# Designing a helical minibinder against interleukin-1

This site on interleukin-1 from Jaculus jaculus poses a mixed chemical problem. Charged side chains, especially arginines, lie beside nonpolar patches and exposed backbone. A binder must cover the nonpolar surface while offering partners to the polar groups it takes out of water.

All structures and outcomes here are computed rather than measured, so every effect on binding is a prediction.

Target sequence: MCSLPMARYYIIKDADQKSLYIRDGHLLVGDPDSDNCSAEKICVLPNRGLDRTKVPIFLGIQGGSRCLACVKTREGPSLQLEDVNIEDLYKGGEQATRFTFFQSSLGSAFRLEAAAFPGWFLCGPSEPQQPVQLTKDSEPLAHTEFYFEQSR

Starting binder, 67 residues: MKPYAKMLEYLEPRVEKSGNEELYRLFDEADYIFWEIVLEKPQQQERERKLREMIRLMIRIIEILAQ

Here is the predicted structure of the unmutated complex.
Amino acid sequence: MCSLPMARYYIIKDADQKSLYIRDGHLLVGDPDSDNCSAEKICVLPNRGLDRTKVPIFLGIQGGSRCLACVKTREGPSLQLEDVNIEDLYKGGEQATRFTFFQSSLGSAFRLEAAAFPGWFLCGPSEPQQPVQLTKDSEPLAHTEFYFEQSR
Amino acid sequence: MKPYAKMLEYLEPRVEKSGNEELYRLFDEADYIFWEIVLEKPQQQERERKLREMIRLMIRIIEILAQ
Repeated sequence: MCSLPMARYYIIKDADQKSLYIRDGHLLVGDPDSDNCSAEKICVLPNRGLDRTKVPIFLGIQGGSRCLACVKTREGPSLQLEDVNIEDLYKGGEQATRFTFFQSSLGSAFRLEAAAFPGWFLCGPSEPQQPVQLTKDSEPLAHTEFYFEQSR
Repeated sequence: MKPYAKMLEYLEPRVEKSGNEELYRLFDEADYIFWEIVLEKPQQQERERKLREMIRLMIRIIEILAQ
């Protein structure tokens, strides 16, 4: 608690240069220009309550006022957007697990594993302009590789 | 990056117990560099420069703790 962690902002793209962006309150993967949108600046903040070697992070949108959360639904693990200030998550410890992703390197790309659901990863489906989702590692057509671009 | 993460994990509680504001600033700066490297994947030359600075900061923390 010496000081507050500093958030960083990235444009997140997949291997096909499709970007994460917001349309009508939904986080999509695709070409934002086709929807008269801009790529979303994703707010990234470390989860200092967990082992650094796992690269635990929170992901926010709209300046960190909403965060990506991994929750169990009747259909299984699902990605949702919750109205939580990302800066408040550093206080939460174990209660922050649904907001935590483990970032791992894969070549020059990253994968984002849901801490709440081991073996489930953030993905964009093949079809453009579709919601970002969670998928099992075993899904061969899922696009789980992302690139972080500085948005400064 | 595992060795650097382990060193930060080792230093963090010692810095927190110290009550020393200079140590807080040094640690936060080293930790900030750690996250820059892992999140941004800088090119080799820039990565090496950042690692040298992080190491310098961690050595300085150790020196002060040893006083």

The binder meets the target with helix 1, helix 2 and the loop that follows. Each variant is made from the best design so far and compared with it, and its mutations are carried forward only if it scores higher.

## Acidic side chains and the edge of the sheet

The first variant is E40I. In binder helix 2, E40 forms a salt bridge with target R8 and both packs against and hydrogen-bonds to target Y10. The variant scores below the starting design. I40 keeps only the packing on Y10, which suggests that nonpolar contact alone cannot replace the polar bonds here.

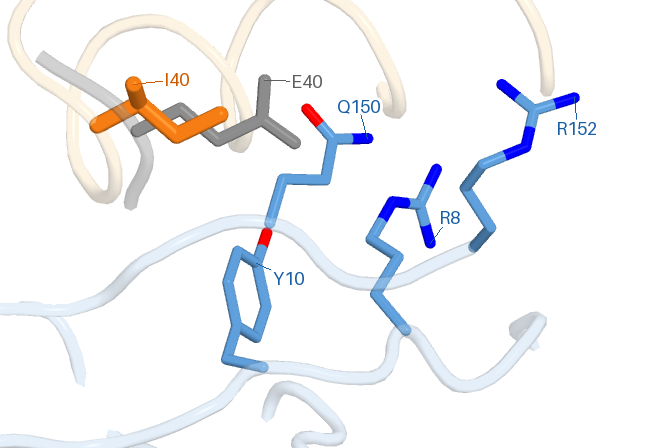
E40I beside target R8, Y10 and Q150, with the old side chain in gray, the new one in orange and target residues in blue, as in every close-up. These views use one predicted model apiece and draw its polar contacts as dashes; the description keeps to bonds found in a majority of the models.

E12N changes a helix 1 glutamate that pairs with target R52. The modelled interface deteriorates. N12 finds no steady partner, probably because it is shorter and uncharged. Binder E9 takes up a salt bridge with R52, apparently without making good the loss.

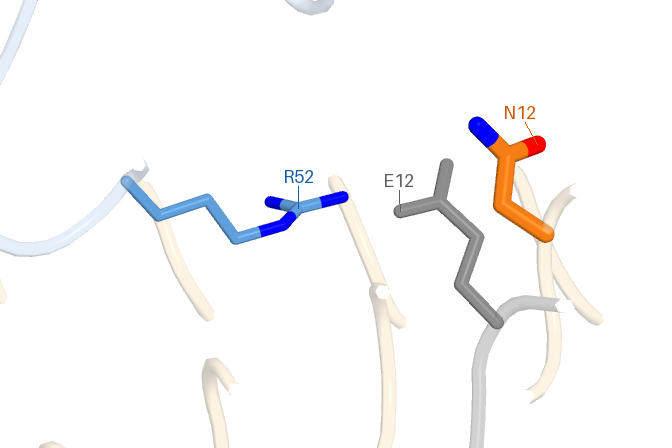
E12N shown with target R52.

Next come E16F and D31L together. Binder E16 only grazes target C2, whereas D31, in helix 2, bridges to target R48 and R52. This variant scores far below the starting design. It yields no reliable bound arrangement, so there are no new contacts to read. Removing an acid from between two arginines is a plausible cause, but E16F may contribute.

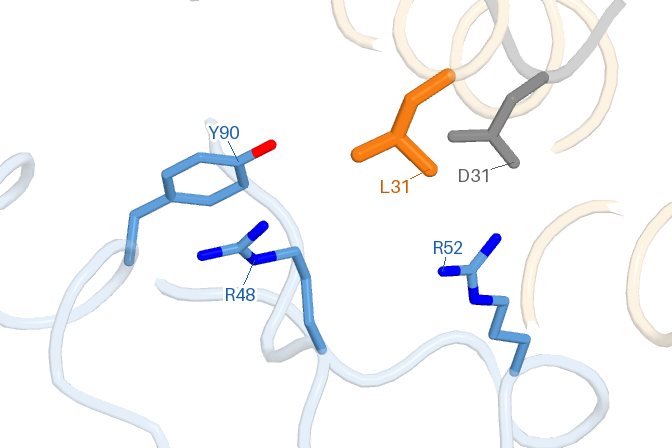
D31L shown with target R48, R52 and Y90.

L39V and E40T shorten two neighbors in helix 2: L39 rests on target V44, and E40 bonds to target R8 and Y10. The pair underperforms in silico. Both new residues simply pack on Y10. The lost polar bonds may again matter, although the smaller side chain at 39 could share the blame.

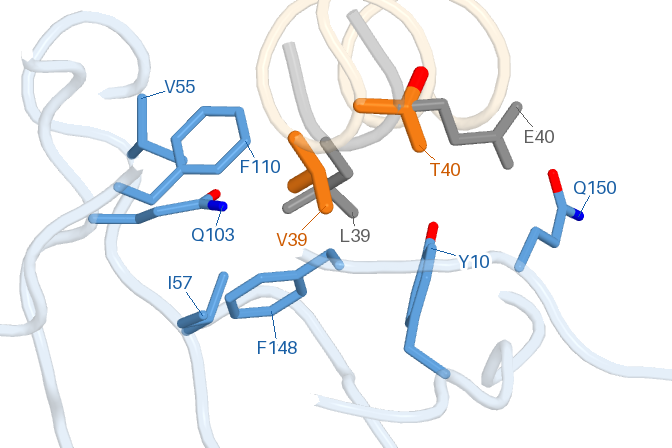
L39V and E40T among target residues including Y10, Q103, F110 and Q150.

## The flanks and the nonpolar center

E9N and K41R act on opposite flanks. Binder E9 sits near the like charge of target D51. K41, in the binder's loop, packs on target S105 and F110 and hydrogen-bonds to the backbone of G107 and A109. The modelled interface improves, and both mutations are kept. N9 hydrogen-bonds to D51 and R52, including the R52 backbone, while R41 bonds to the backbone of G107 and S108 and packs on S108 and F110. Trading repulsion for hydrogen bonds is a likely benefit, though this variant cannot divide the credit.

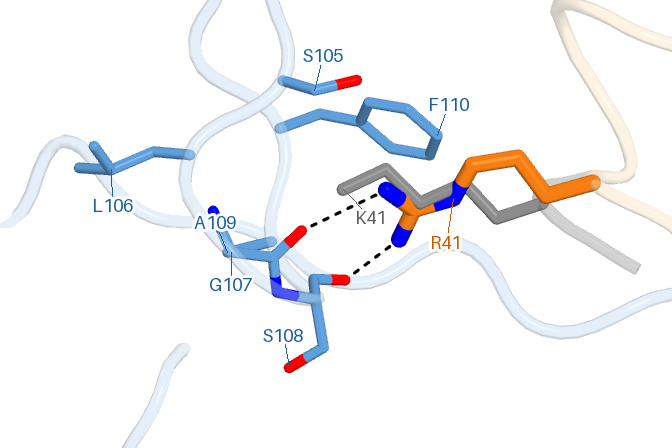
K41R beside the target stretch from S105 to F110.

W35Y alters the middle of helix 2, where tryptophan lies against target P46, V55, P56 and I57. The variant outperforms the best design so far in silico, and Y35 is carried forward. Tyrosine keeps P46 and V55, and elsewhere binder F27 gains contact with target R48. The smaller ring may let the helix settle better, but the contacts give no clear explanation.

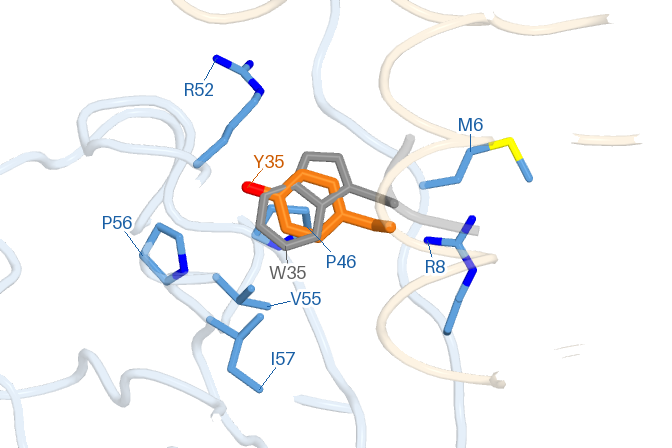
W35Y with target residues including P46, V55, P56 and I57.

N9Q and R41K revisit the flanks. N9 bonds to target D51 and R52, and R41 now bonds to target S105 and the backbone from G107 to A109. Together the mutations score far below the best design so far. Q9 keeps the backbone bond to R52 but loses the side-chain bonds, while K41 retains most loop contacts and loses the S105 bond. The longer amide may fit poorly, although either mutation could be responsible.

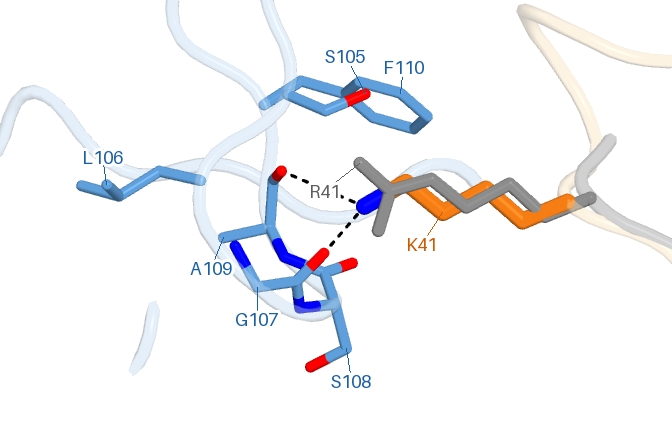
R41K beside target S105, G107, S108, A109 and F110.

## Around the target's N-terminus, R48 and R52

Y24D and D28V relocate an acid along helix 2. Y24 packs on target M1 and C2, while D28 hydrogen-bonds to target S3 and pairs with R48. This variant scores above the best design so far, and both mutations stay. D24 takes over the bonds to S3 and R48, adding one to the S3 backbone, and V28 packs on S3 and P5. Binder E16 also gains a salt bridge with R48. The arrangement seems to preserve the polar pairing while giving proline a nonpolar neighbor.

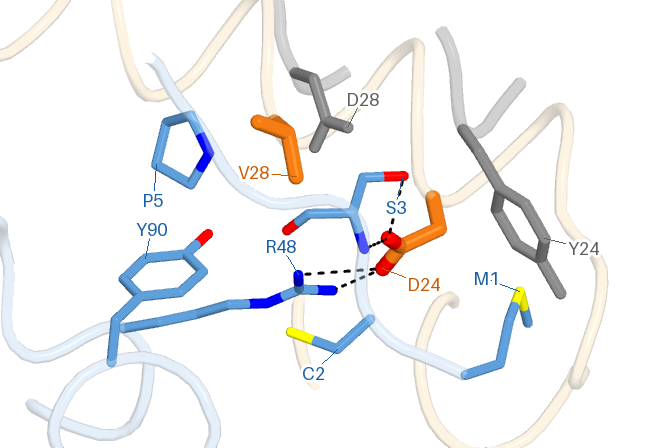
Y24D and D28V with target residues including C2, S3, P5 and R48.

In the next variant, E12K accompanies L39V. At this stage binder E12 pairs with target R48, and L39 packs on target Y10 and Q103. The modelled interface deteriorates. V39 keeps both contacts and adds target F148, while K12 merely lies against R52, and the bridge from E16 to R48 disappears. A positive charge among arginines is the likelier problem, consistent with E12N, but the valine is not tested alone.

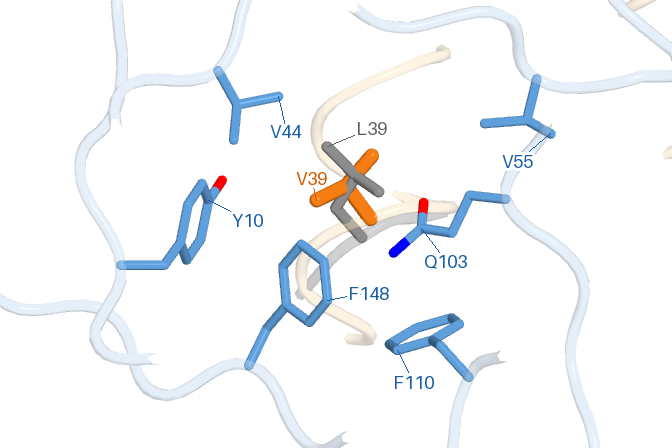
L39V with target residues including Y10, Q103 and F148.

D31N removes the charge from a binder aspartate that packs against and pairs with target R52. It underperforms in silico. N31 still packs on R52 and hydrogen-bonds to it. Because the two side chains have nearly the same shape, the charge itself appears to matter.

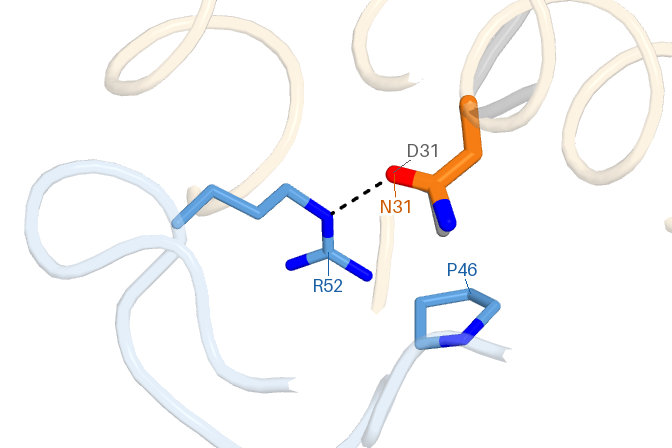
D31N shown with target P46 and R52.

L8I and E16R both lie in helix 1, where L8 packs on target R52 and E16 pairs with target R48. The variant scores about level with the best design so far and is not kept. I8 preserves the packing, while R16 only brushes target M1. The E16 salt bridge therefore looks dispensable, unless the two effects cancel.

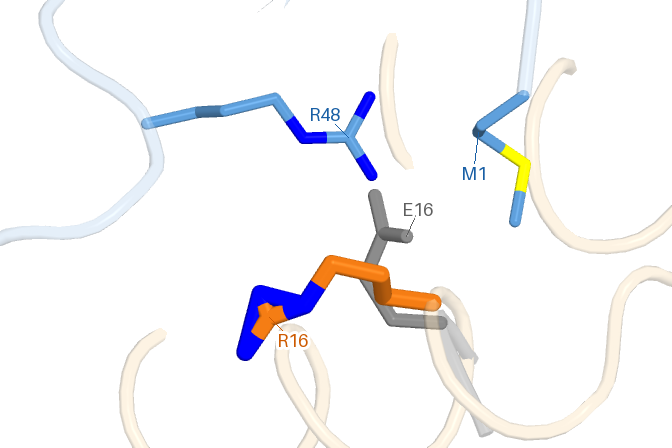
E16R shown with target M1 and R48.

N9D puts a charge on the binder amide that bonds to target D51 and R52. The modelled interface deteriorates sharply. D9 gains a salt bridge with R52 but loses the bonds to D51 and the R52 backbone. Aspartate cannot donate hydrogen bonds as asparagine does, and it probably repels D51. A nearby arginine is not reason enough to add an acid.

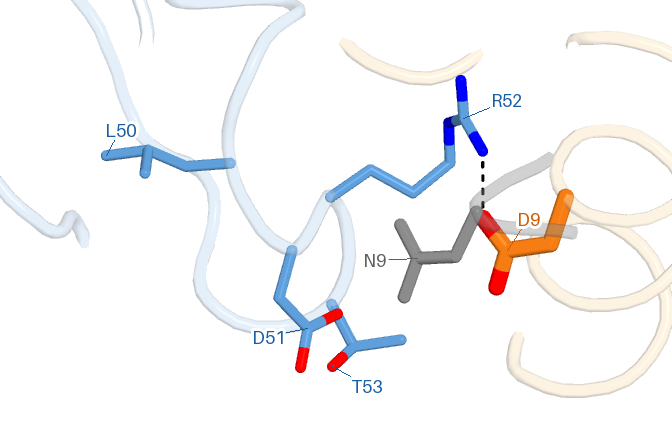
D9, from the N9D mutation, near target D51, R52 and T53.

D24Y restores the original tyrosine in place of the aspartate that bonds to target S3 and R48. It scores far below the best design so far. Y24 packs on target C2 and R48 and hydrogen-bonds to R48, but the salt bridge and the S3 bonds are gone. With valine at binder position 28, neither position now supplies an acid, which may explain the size of the loss.

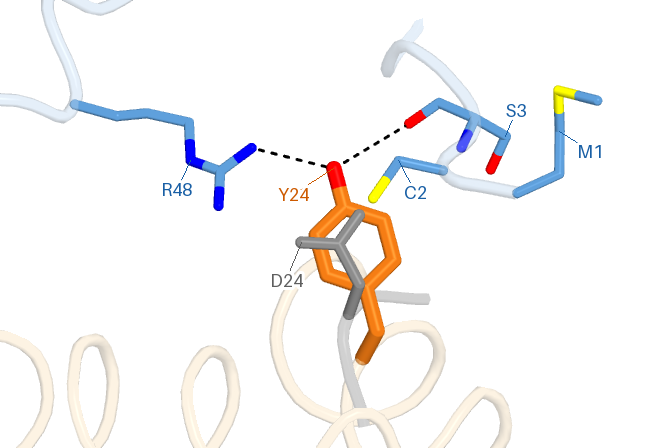
D24Y shown with target M1, C2, S3 and R48.

N9E and R41K return both flanks to their starting residues, replacing N9 against target D51 and R52 and R41 against the target's S105 to F110 stretch. The pair underperforms by a wide margin in silico. E9 hardly reaches R52, and K41 keeps some backbone bonds but loses S105 and F110. The result fits the preference for asparagine suggested by N9D, without isolating the role of lysine.

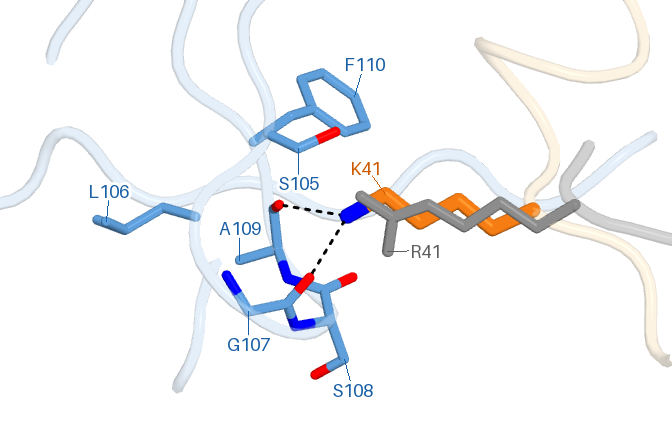
R41K with the target residues from S105 to F110.

## Helix 2 against the sheet, and the adjoining loop

E36A and E40N remove two binder acids that each pair with target R8. E40 also packs on and hydrogen-bonds to target Y10 and Q150. The modelled interface improves, and both mutations are carried forward. A36 has little contact with R8, N40 keeps the hydrogen bonds to Y10 and Q150, and the backbone of binder Y32 now bonds to R8. Read alongside isoleucine and threonine, this suggests that position 40 needs well-placed hydrogen bonds more than charge, though E36A may account for some or all of the gain.

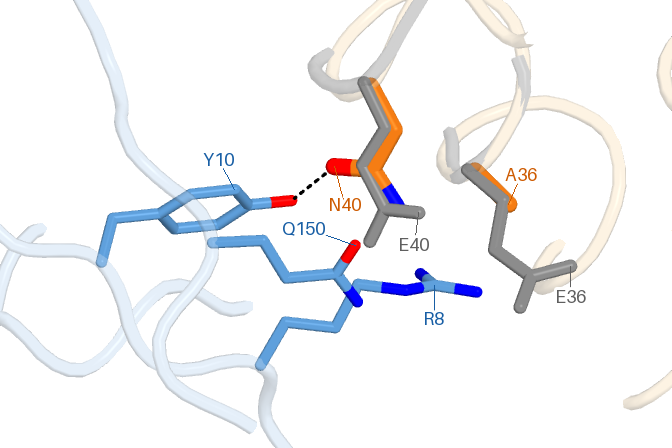
E36A and E40N shown with target R8, Y10 and Q150.

F27Y and N40F change two more helix 2 residues. F27 packs on target R48 and R52, and N40 bonds to target Y10 and Q150. This variant scores far below the best design so far. Y27 keeps R48 and hydrogen-bonds to R52, while F40 packs on Y10 and Q150 without bonding to them. Binder Y32 also loses its hold on target P5 and the M6 backbone. The loss of hydrogen bonds at 40 echoes E40I, but F27Y may contribute.

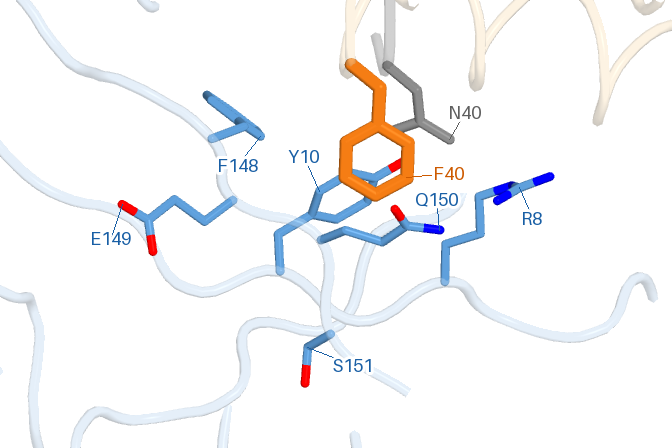
N40F with target residues including R8, Y10, F148 and Q150.

K2R is combined with R41Q. Binder K2 makes only faint contact with target T53, while R41 bonds to target S105 and the backbone of S108 and A109 and packs on S108 and F110. In silico the variant performs about the same, and it is not kept. R2 packs on T53, and Q41 retains only F110. Either the arginine's hydrogen bonds matter less than they appear to, or R2 compensates.

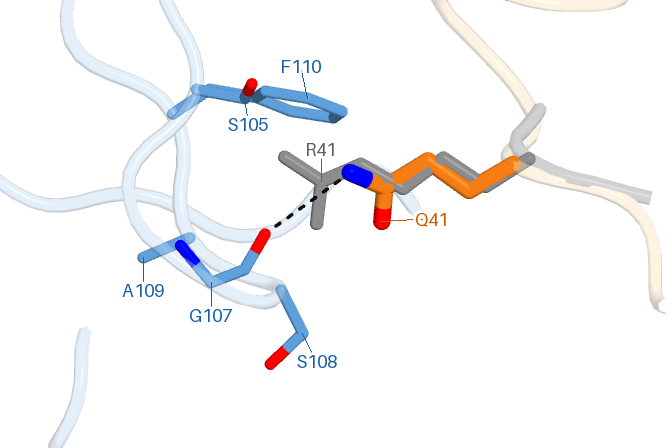
R41Q shown with target S105, S108, A109 and F110.

## What this target asks of a binder

The best design overall carries E9N, Y24D, D28V, W35Y, E36A, E40N and K41R. It scores far above the starting design, and its interface is predicted with confidence.

Its sequence is: MKPYAKMLNYLEPRVEKSGNEELDRLFVEADYIFYAIVLNRPQQQERERKLREMIRLMIRIIEILAQ

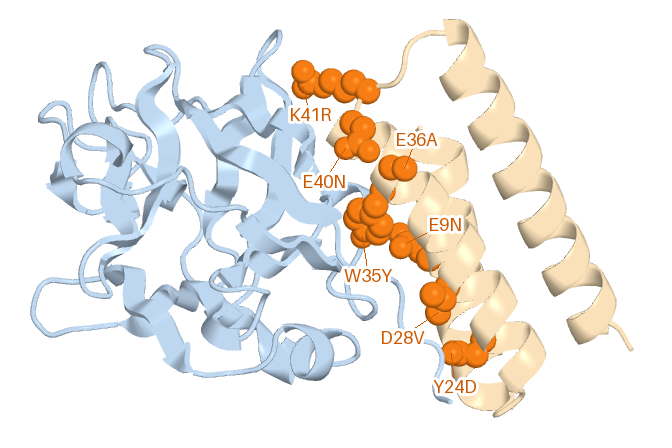
The whole final complex, with the target in pale blue, the binder in pale orange and the side chains that differ from the start as orange spheres.

The predictions favor acids at binder positions 12, 24 and 31, facing target R48 and R52. They favor asparagine at 9, beside target D51 and the R52 backbone, and at 40, bonding to target Y10 and Q150, with the latter tested only alongside alanine at 36.

Between these polar anchors, the models favor tyrosine over tryptophan at binder position 35, against target P46 and V55. Binder F27, V28, Y32 and L39 supply further packing, although their separate contributions are untested. Positions 8, 16 and 41 appear more tolerant, on the evidence of paired mutations only.

The predictions argue against removing the charge at 12, 24 or 31, placing an acid at 9, or using a purely nonpolar side chain at 40. On this target, a salt bridge is expected to help only where the surrounding groups also suit the charge.